Researcher: An aspartate sits on a helix of the target, thymidylate kinase from Vapseptimavirus VAP7, with lysines from an 89-residue minibinder reaching toward it.

The target sequence is: MSKTKPTGIILLEGPDAAGKTTLAEAFKKVVPNTEIIHLTWSPKLETVMSDYNIGLLAHAEELAKDRLVILDRQCISTYVYQSTFRPEKASHHPSLYAQLAKYCPSISIIFCLPEFDTWKQNFLDMCASREEMYGAEKLEQMIEVYRRYDVIARGPQTSEDQKLTWYPDNVLMDQIMDGGVLKHMHSYVYDFTKLMDNEGLLFAEGFLLGHQAHQEKFK

The starting binder is: MRSLEEILKDFKKLVINGYDPEKLERLEKELIEAFKSLENEVEKEVVYVAIGLLKKYASAPEGAEEIADVLEDKISKLLEILEEFYKKR

The predicted pose of the binder on its target:
Amino acid sequence: MSKTKPTGIILLEGPDAAGKTTLAEAFKKVVPNTEIIHLTWSPKLETVMSDYNIGLLAHAEELAKDRLVILDRQCISTYVYQSTFRPEKASHHPSLYAQLAKYCPSISIIFCLPEFDTWKQNFLDMCASREEMYGAEKLEQMIEVYRRYDVIARGPQTSEDQKLTWYPDNVLMDQIMDGGVLKHMHSYVYDFTKLMDNEGLLFAEGFLLGHQAHQEKFK
Amino acid sequence: MRSLEEILKDFKKLVINGYDPEKLERLEKELIEAFKSLENEVEKEVVYVAIGLLKKYASAPEGAEEIADVLEDKISKLLEILEEFYKKR
Repeated sequence: MSKTKPTGIILLEGPDAAGKTTLAEAFKKVVPNTEIIHLTWSPKLETVMSDYNIGLLAHAEELAKDRLVILDRQCISTYVYQSTFRPEKASHHPSLYAQLAKYCPSISIIFCLPEFDTWKQNFLDMCASREEMYGAEKLEQMIEVYRRYDVIARGPQTSEDQKLTWYPDNVLMDQIMDGGVLKHMHSYVYDFTKLMDNEGLLFAEGFLLGHQAHQEKFK
Repeated sequence: MRSLEEILKDFKKLVINGYDPEKLERLEKELIEAFKSLENEVEKEVVYVAIGLLKKYASAPEGAEEIADVLEDKISKLLEILEEFYKKR
């Protein structure tokens, strides 16, 4: 650790109220020179959002040659939110997570997915505060967001899950139906309610060891 | 260093004139350097889109003609975004 600093990209994906911000801060506390890049969206980008995601990822890969880069959302978020809130306008990139494998195979992915009932309560609590005014009136859509992330991470587990994997362009189903991103990429499901410490520092330190081993495969 | 508009116009010409990996590599380097020097979010967003288009074009040399019209249209959209942004300054 002291001779070589962590490098490479860790992608954080998940619904709001799932502990993503706290985890990003934990990584930055462990590795102070970490660059955190948040995915942004504006209406003028909607038809080119997949292109934007690829360009951001390419730039992040350049930065990650000499520092740890945390991506706060990427193409998985674009797919999940477009499919849920704007399905008729969604940018259907056929291989959203296979596209990560194509353009950044050394990436590590953390799905921030606490248990559903715990997440739901945490989301409602967050909406009651002044910090998060987004989504309280859209609880059912945010539940769909959670379920889409879960299916993408783990693959469908029930017949209802399979409804979430069907999309007008079936190309996305190949990897989702075969065990999800957890089977096909270096990835993990993070549940902040199961940690021994409040800040997730022990998780971040442990994850970085696996991440660095993963990076070595691509040198 | 060239302006972002000049870089995008050359990228558009490249897509029209045909695949050239050396010109693509030079354009990619210019876009990365432009991003490092730019501070405005609109311009940064345009650069990210441009790099993404360039990566798609570079990855499909056998199919470059098939996607060229889509790429040209999207590059033209980026130029329109920049033109509108600069008029509001």

How do they meet?

Modeller: Every structure and binding effect here is inferred by computation, not observed. That aspartate, target D51, forms salt bridges with binder K56 and K74. The binder's third helix supplies most of the interface: its Y48 lies across target Y52, G55, L56 and H59, its V49 rests against target V48 and Y52, and its E45 pairs with target K44.

Researcher: With that design as the baseline, what does F35T/G52K/K56V do to the binder?

Modeller: It ranks far lower, with no reliable bound structure. In the baseline, binder F35 touches target H59, binder G52 just grazes target D51, I54 and G55, and binder K56 hydrogen-bonds to target S50 besides pairing with D51. Valine cannot make those polar contacts, and lysine may not fit where glycine sits, but the three effects can't be separated.

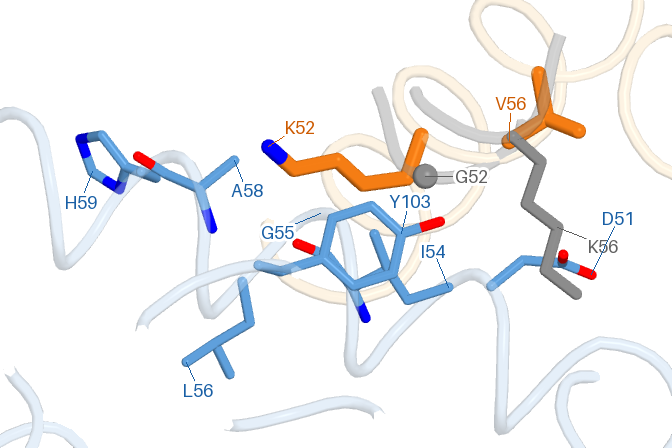
K56V and G52K are laid onto the earlier pose near target D51, I54 and G55, with old side chains gray, new ones orange and target residues blue. In every panel, a dashed line is a polar contact in that particular model; the description keeps to bonds found in a majority of the models.

Researcher: What about K55F, on the binder's third helix?

Modeller: Predicted affinity is lower. The lysine lies against target I54, whereas phenylalanine contacts target A58 and Y103 instead. Perhaps a flexible chain follows I54 better than a rigid ring can.

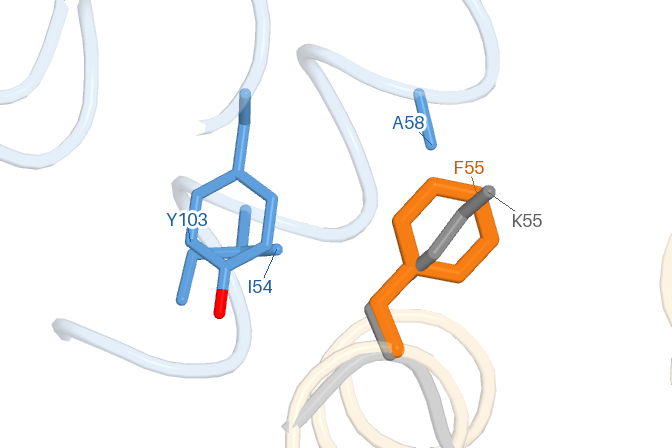
K55F is shown with target I54, A58 and Y103.

Researcher: And I51P, one turn earlier in that helix?

Modeller: The modelled interaction gets much weaker. Binder I51 sits over target G55, and with proline no dependable placement emerges. Proline lacks the backbone amide hydrogen a helix needs, so it probably distorts the main binding helix.

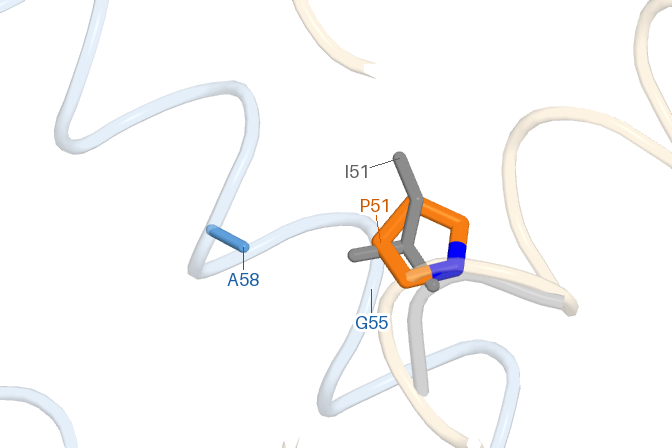
I51P appears beside target G55 and A58.

Researcher: How does Y48W compare?

Modeller: It scores about level with the baseline and is not kept. Tryptophan retains the tyrosine's packing against target Y52, G55, L56 and H59, along with a hydrogen bond to H59. It also reaches target I37, and binder K55 picks up target A58. There seems to be room for a larger ring, but no reward for it.

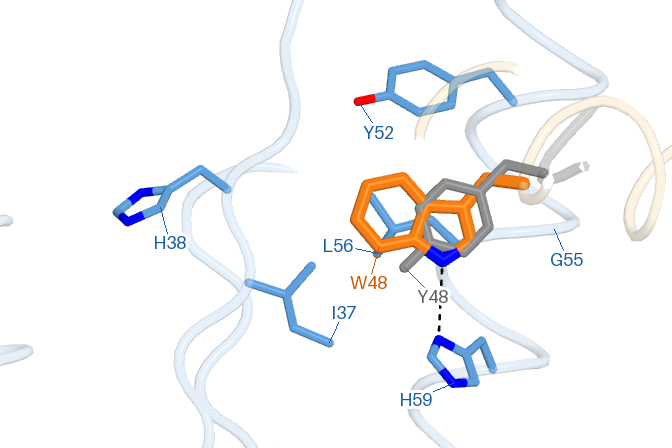
Y48W is drawn among target I37, Y52, G55, L56 and H59.

Researcher: And Y48K at the same position?

Modeller: That underperforms badly in silico. Lysine still touches target Y52 and L56, but lets go of target G55 and H59, hydrogen bond included. The likely cost is giving up that coverage with nothing to compensate.

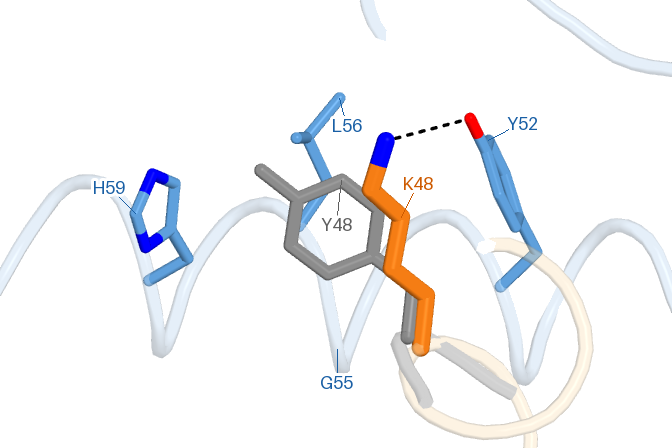
Y48K is seen against target Y52, G55, L56 and H59.

Researcher: What happens with I51L?

Modeller: It ranks higher and becomes the baseline. Leucine covers target G55 just as isoleucine does. Elsewhere, binder I32 gains target E62 and binder K55 gains target A58, while binder K74 leaves target V48. Glycine leaves a shallow spot on the target helix, and leucine, which branches farther from the backbone and favors helices, may settle into it more easily.

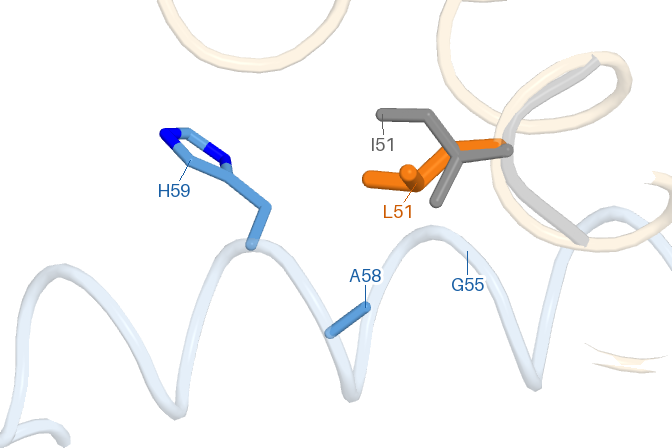
I51L is shown facing target G55, A58 and H59.

Researcher: With L51 carried forward, what does V49W do?

Modeller: Predicted affinity is much lower. Valine nestles against target V48 and Y52. Tryptophan adds target L45, M49 and D51, but the salt bridge from binder E45 to target K44 disappears. The big ring probably wedges into a snug space and displaces its neighbors, so touching more of the target need not help.

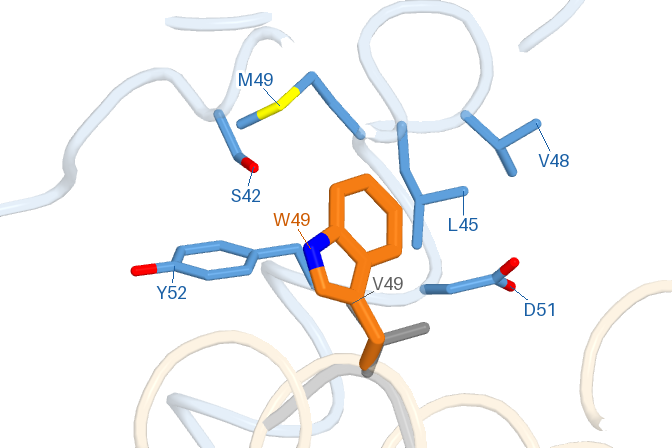
V49W is surrounded by target L45, V48, M49, D51 and Y52.

Researcher: What about I81M, on the binder's fourth helix?

Modeller: The ranking hardly moves, and the baseline stays. Isoleucine has no consistent target contact here, while the longer methionine reaches target K44. Binder K77 also hydrogen-bonds to that residue's backbone, and binder K74 regains target V48. These additions at the rim seem to count for little.

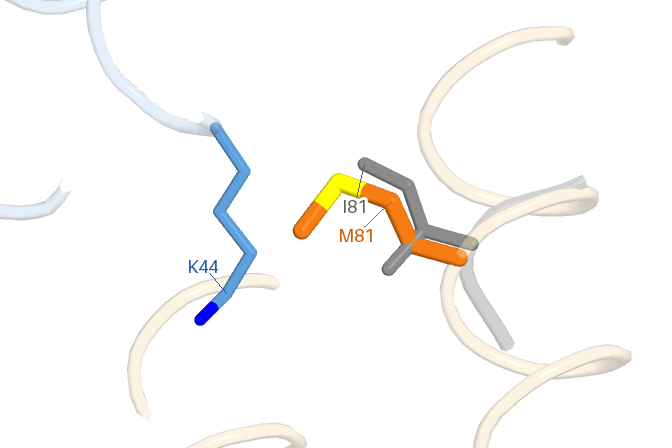
I81M is pictured next to target K44.

Researcher: How does E41R/V49N/G52A fare?

Modeller: It scores far below the baseline, and the binder has no convincing position on the target. Binder E41 has no regular contact to lose. Asparagine puts a polar group where valine meets target V48 and Y52, and alanine adds a methyl where the helices pass closely. Either could be costly, but this step isolates none of the substitutions.

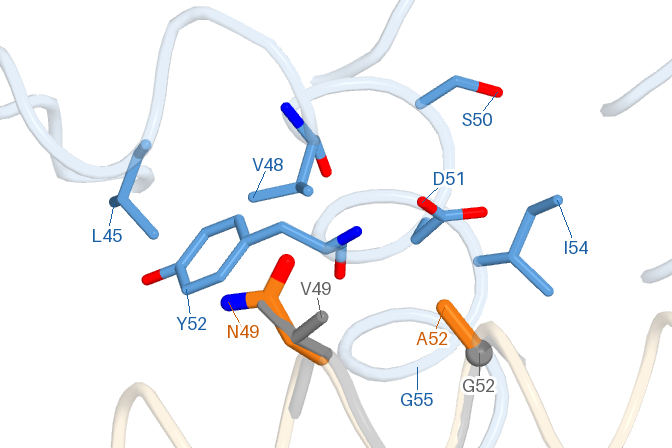
V49N and G52A are overlaid on the earlier pose near target V48, D51, Y52 and G55.

Researcher: And L24A, on the binder's second helix?

Modeller: The modelled interaction is essentially unchanged, so it isn't adopted. Neither leucine nor alanine engages the target, which fits that result. Farther away, binder K74 touches target V48 and binder K77 hydrogen-bonds to target T47, without evident benefit.

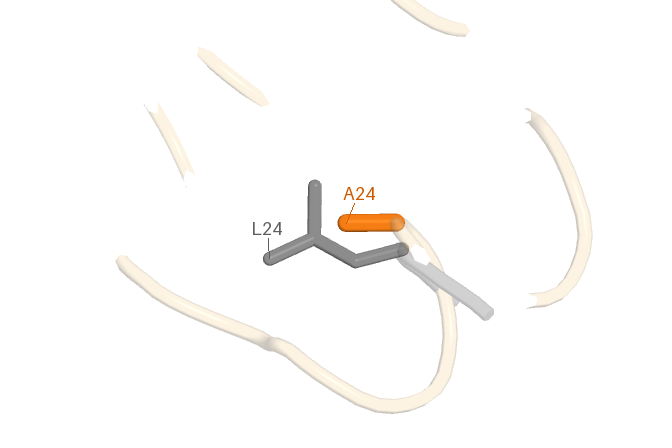
L24A is shown with no target residue close enough to draw.

Researcher: What comes of E45A/Y48L/L51T?

Modeller: It roughly ties in silico, leaving the baseline in place. Alanine gives up the salt bridge to target K44 and the packing on target L45, and only brushes target Y52. Leucine at binder 48 keeps target Y52, L56 and H59, but not G55 or the hydrogen bond. Threonine at binder 51 covers target G55 and supplies its own hydrogen bond to H59, which binder I32 now touches too. Binder K56 loses its bond to target S50. Gains may be offsetting losses, with the histidine finding a different partner.

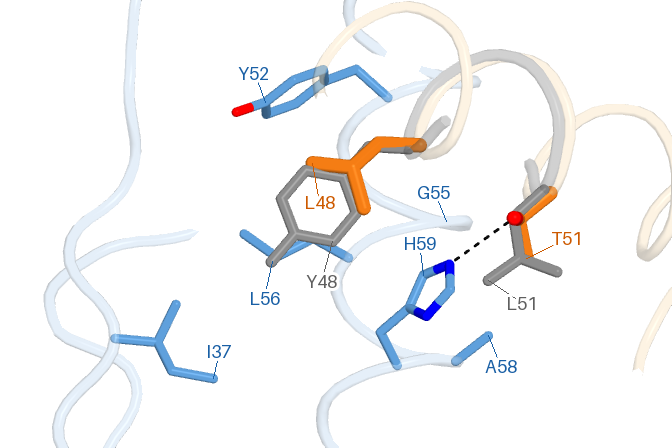
Y48L and L51T are drawn with target Y52, G55, L56 and H59.

Researcher: What about F35S/Y48R/K77Y?

Modeller: It outperforms the baseline in silico, and all three substitutions are carried forward. Serine at binder 35 hydrogen-bonds to target H59, where phenylalanine only packs. Arginine at binder 48 leaves target G55 and H59, but stays against Y52 and L56 and hydrogen-bonds to Y52. Tyrosine at binder 77, replacing a lysine with no lasting contact, bonds to the backbone of target K44 and leans on target V48. Binder K36 also gains a salt bridge to target E62 and contact with L63. Serine plausibly takes over the histidine, freeing position 48 for another role, but the credit belongs to the set.

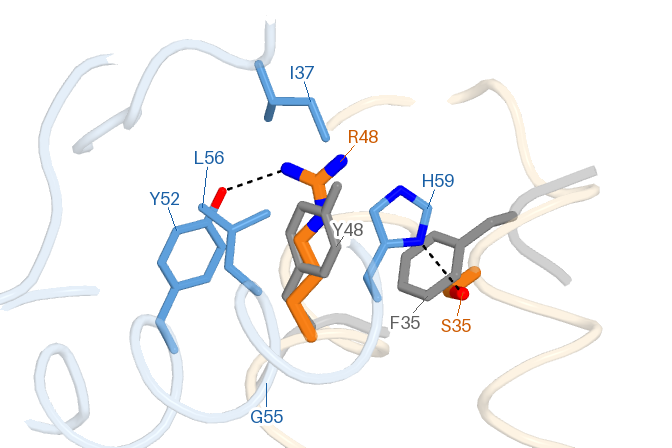
Y48R and F35S appear alongside target Y52, L56 and H59.

Researcher: From that baseline, what does K56E do?

Modeller: The modelled interaction gets far weaker. The lysine's hydrogen bond to target S50, salt bridge to D51 and packing on I54 all go. The binder adopts a different pose, with the glutamate merely skimming target A213. A negative charge facing D51 is probably repelled, which suggests that this charge pair helps set the binder's position.

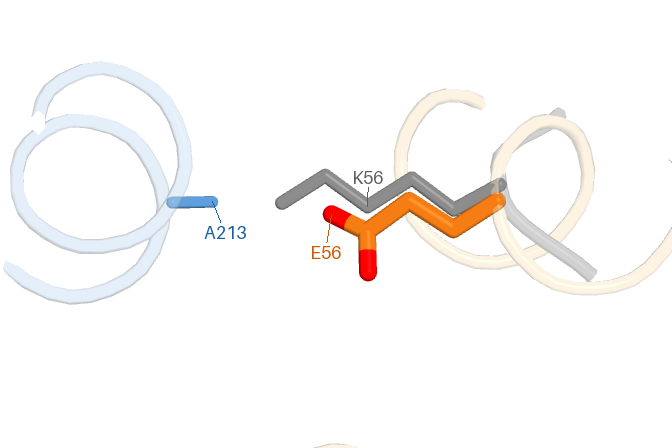
K56E is shown near target A213, with the old binder laid onto the new pose.

Researcher: How about K36Q/L53I/K56L?

Modeller: It ranks lower. Glutamine at binder 36 keeps target L63 but loses E62 and its salt bridge. Isoleucine at binder 53 touches target D51 as leucine does. Leucine at binder 56 only grazes D51, losing the lysine's polar bonds and target I54. Binder K74 packs closer to D51, while binder V42 leaves target K44 and binder S59 loses its hydrogen bond to target K102. Removing partners for the target's acidic residues is a plausible cause, though each substitution's share is unknown.

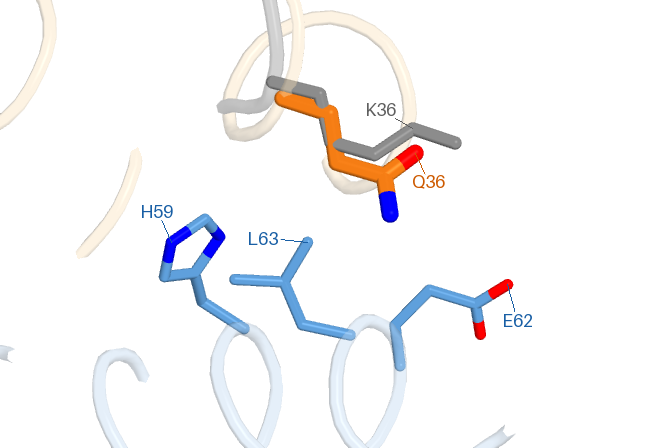
K36Q is seen with target H59, E62 and L63.

Researcher: And K55M?

Modeller: Predicted affinity is about the same, so lysine stays. By now binder K55 lies along target I54, A58 and Y103. Methionine keeps I54 and Y103, while binder V42 slips off target K44. Together with the phenylalanine result, this suggests that a long, flexible chain against I54 matters more than charge.

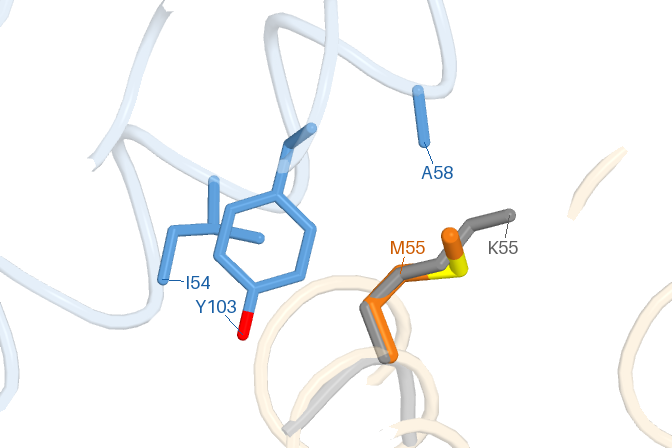
K55M is drawn against target I54, A58 and Y103.

Researcher: What does K36R/L53M/K74L give?

Modeller: It scores well below the baseline, by a large margin, and yields no trustworthy complex. Arginine could in principle keep binder K36's salt bridge to target E62, and methionine stays nonpolar where binder L53 meets target D51. Leucine might match binder K74's packing on target V48, but cannot pair with D51. That makes K74L a chemical suspect, without clearing the others.

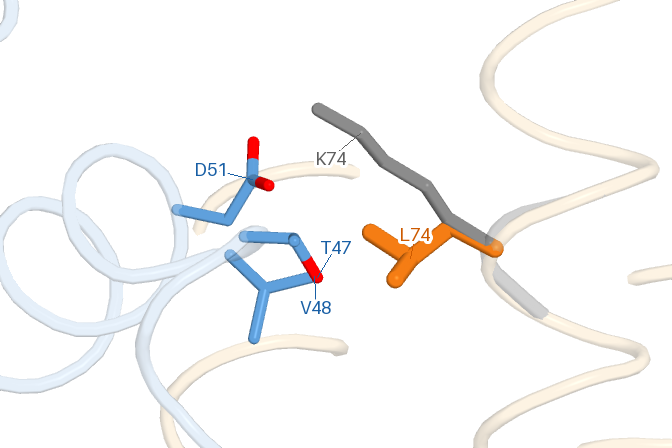
K74L is placed on the earlier pose beside target T47, V48 and D51.

Researcher: And R48K/K56S/K74Q?

Modeller: It ranks far lower, with the binder's placement unresolved. Serine and glutamine remove the positive charges that pair with target D51. Lysine at binder 48 keeps a charge but lacks arginine's flat guanidinium group, and may not reproduce its hydrogen bond and packing with target Y52. Any of these could contribute.

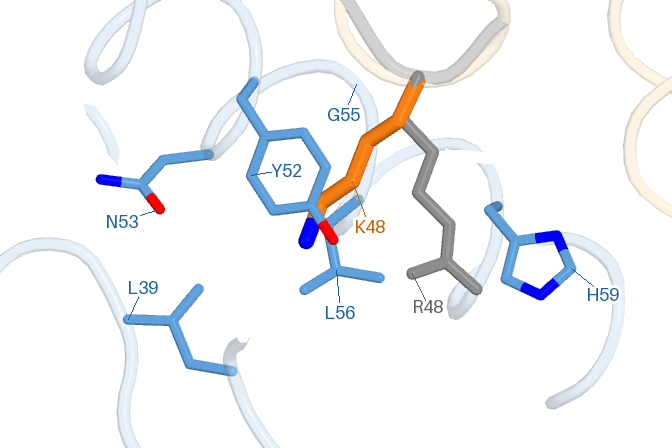
R48K is superimposed on the earlier pose near target Y52, G55, L56 and H59.

Researcher: What about E45Q?

Modeller: The modelled interaction holds about steady, and glutamate is retained. Glutamine preserves the packing on target L45 and Y52 but drops the salt bridge to target K44, and binder V42 and I81 also leave that lysine. The pairing seems dispensable, perhaps because it lies at the edge, where water competes.

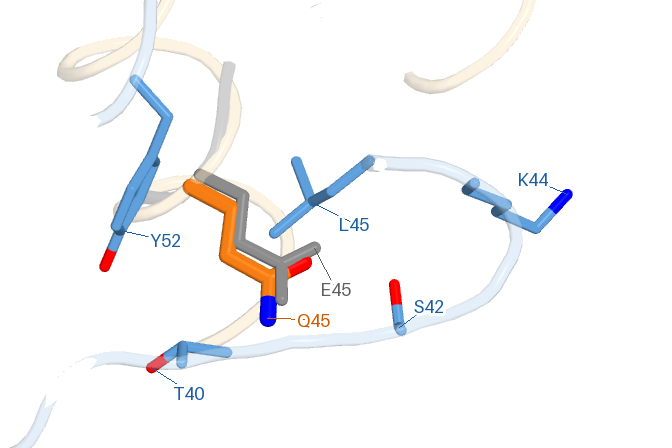
E45Q is shown with target K44, L45 and Y52.

Researcher: Which design comes out best overall?

Modeller: The one carrying F35S/Y48R/I51L/K77Y. It ranks far higher than the start and has a confidently predicted interface.

Its sequence is: MRSLEEILKDFKKLVINGYDPEKLERLEKELIEASKSLENEVEKEVVRVALGLLKKYASAPEGAEEIADVLEDKISYLLEILEEFYKKR

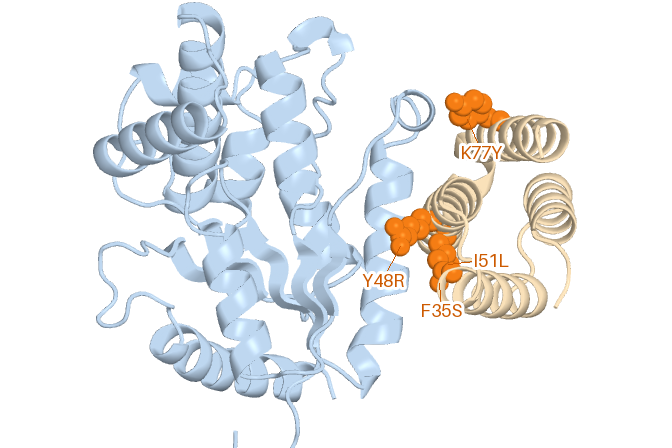
The final complex has the target in pale blue, the binder in pale orange and the side chains that differ from the start as orange spheres.

Researcher: So what does this target want from a binder?

Modeller: The predictions favor an unbroken helix lying along the target's S50 to H59 stretch, with positive charge facing target D51. Lysine at binder 56 has the clearest support. Lysines at binder 74, also facing D51, and at 36, facing target E62, look useful, though they change only in combinations.

The preferred nonpolar contacts are modest in size: valine at binder 49 against target V48 and Y52, leucine at 51 over target G55, and a flexible lysine or methionine at 55 along target I54. Glycine at binder 52 is the cautious choice, since both combinations replacing it rank far lower.

Target H59 appears to want a hydrogen-bond partner, which can come from binder 48, 51 or 35. The top-ranked arrangement has serine at 35, arginine at 48 against target Y52 and L56, and tyrosine at 77 by target K44 and V48. Binder 24, 45 and 81 are more forgiving. The predictions argue against proline in the binding helix, a bulky ring at 49, phenylalanine at 55, lysine at 48, and an acidic side chain facing target D51.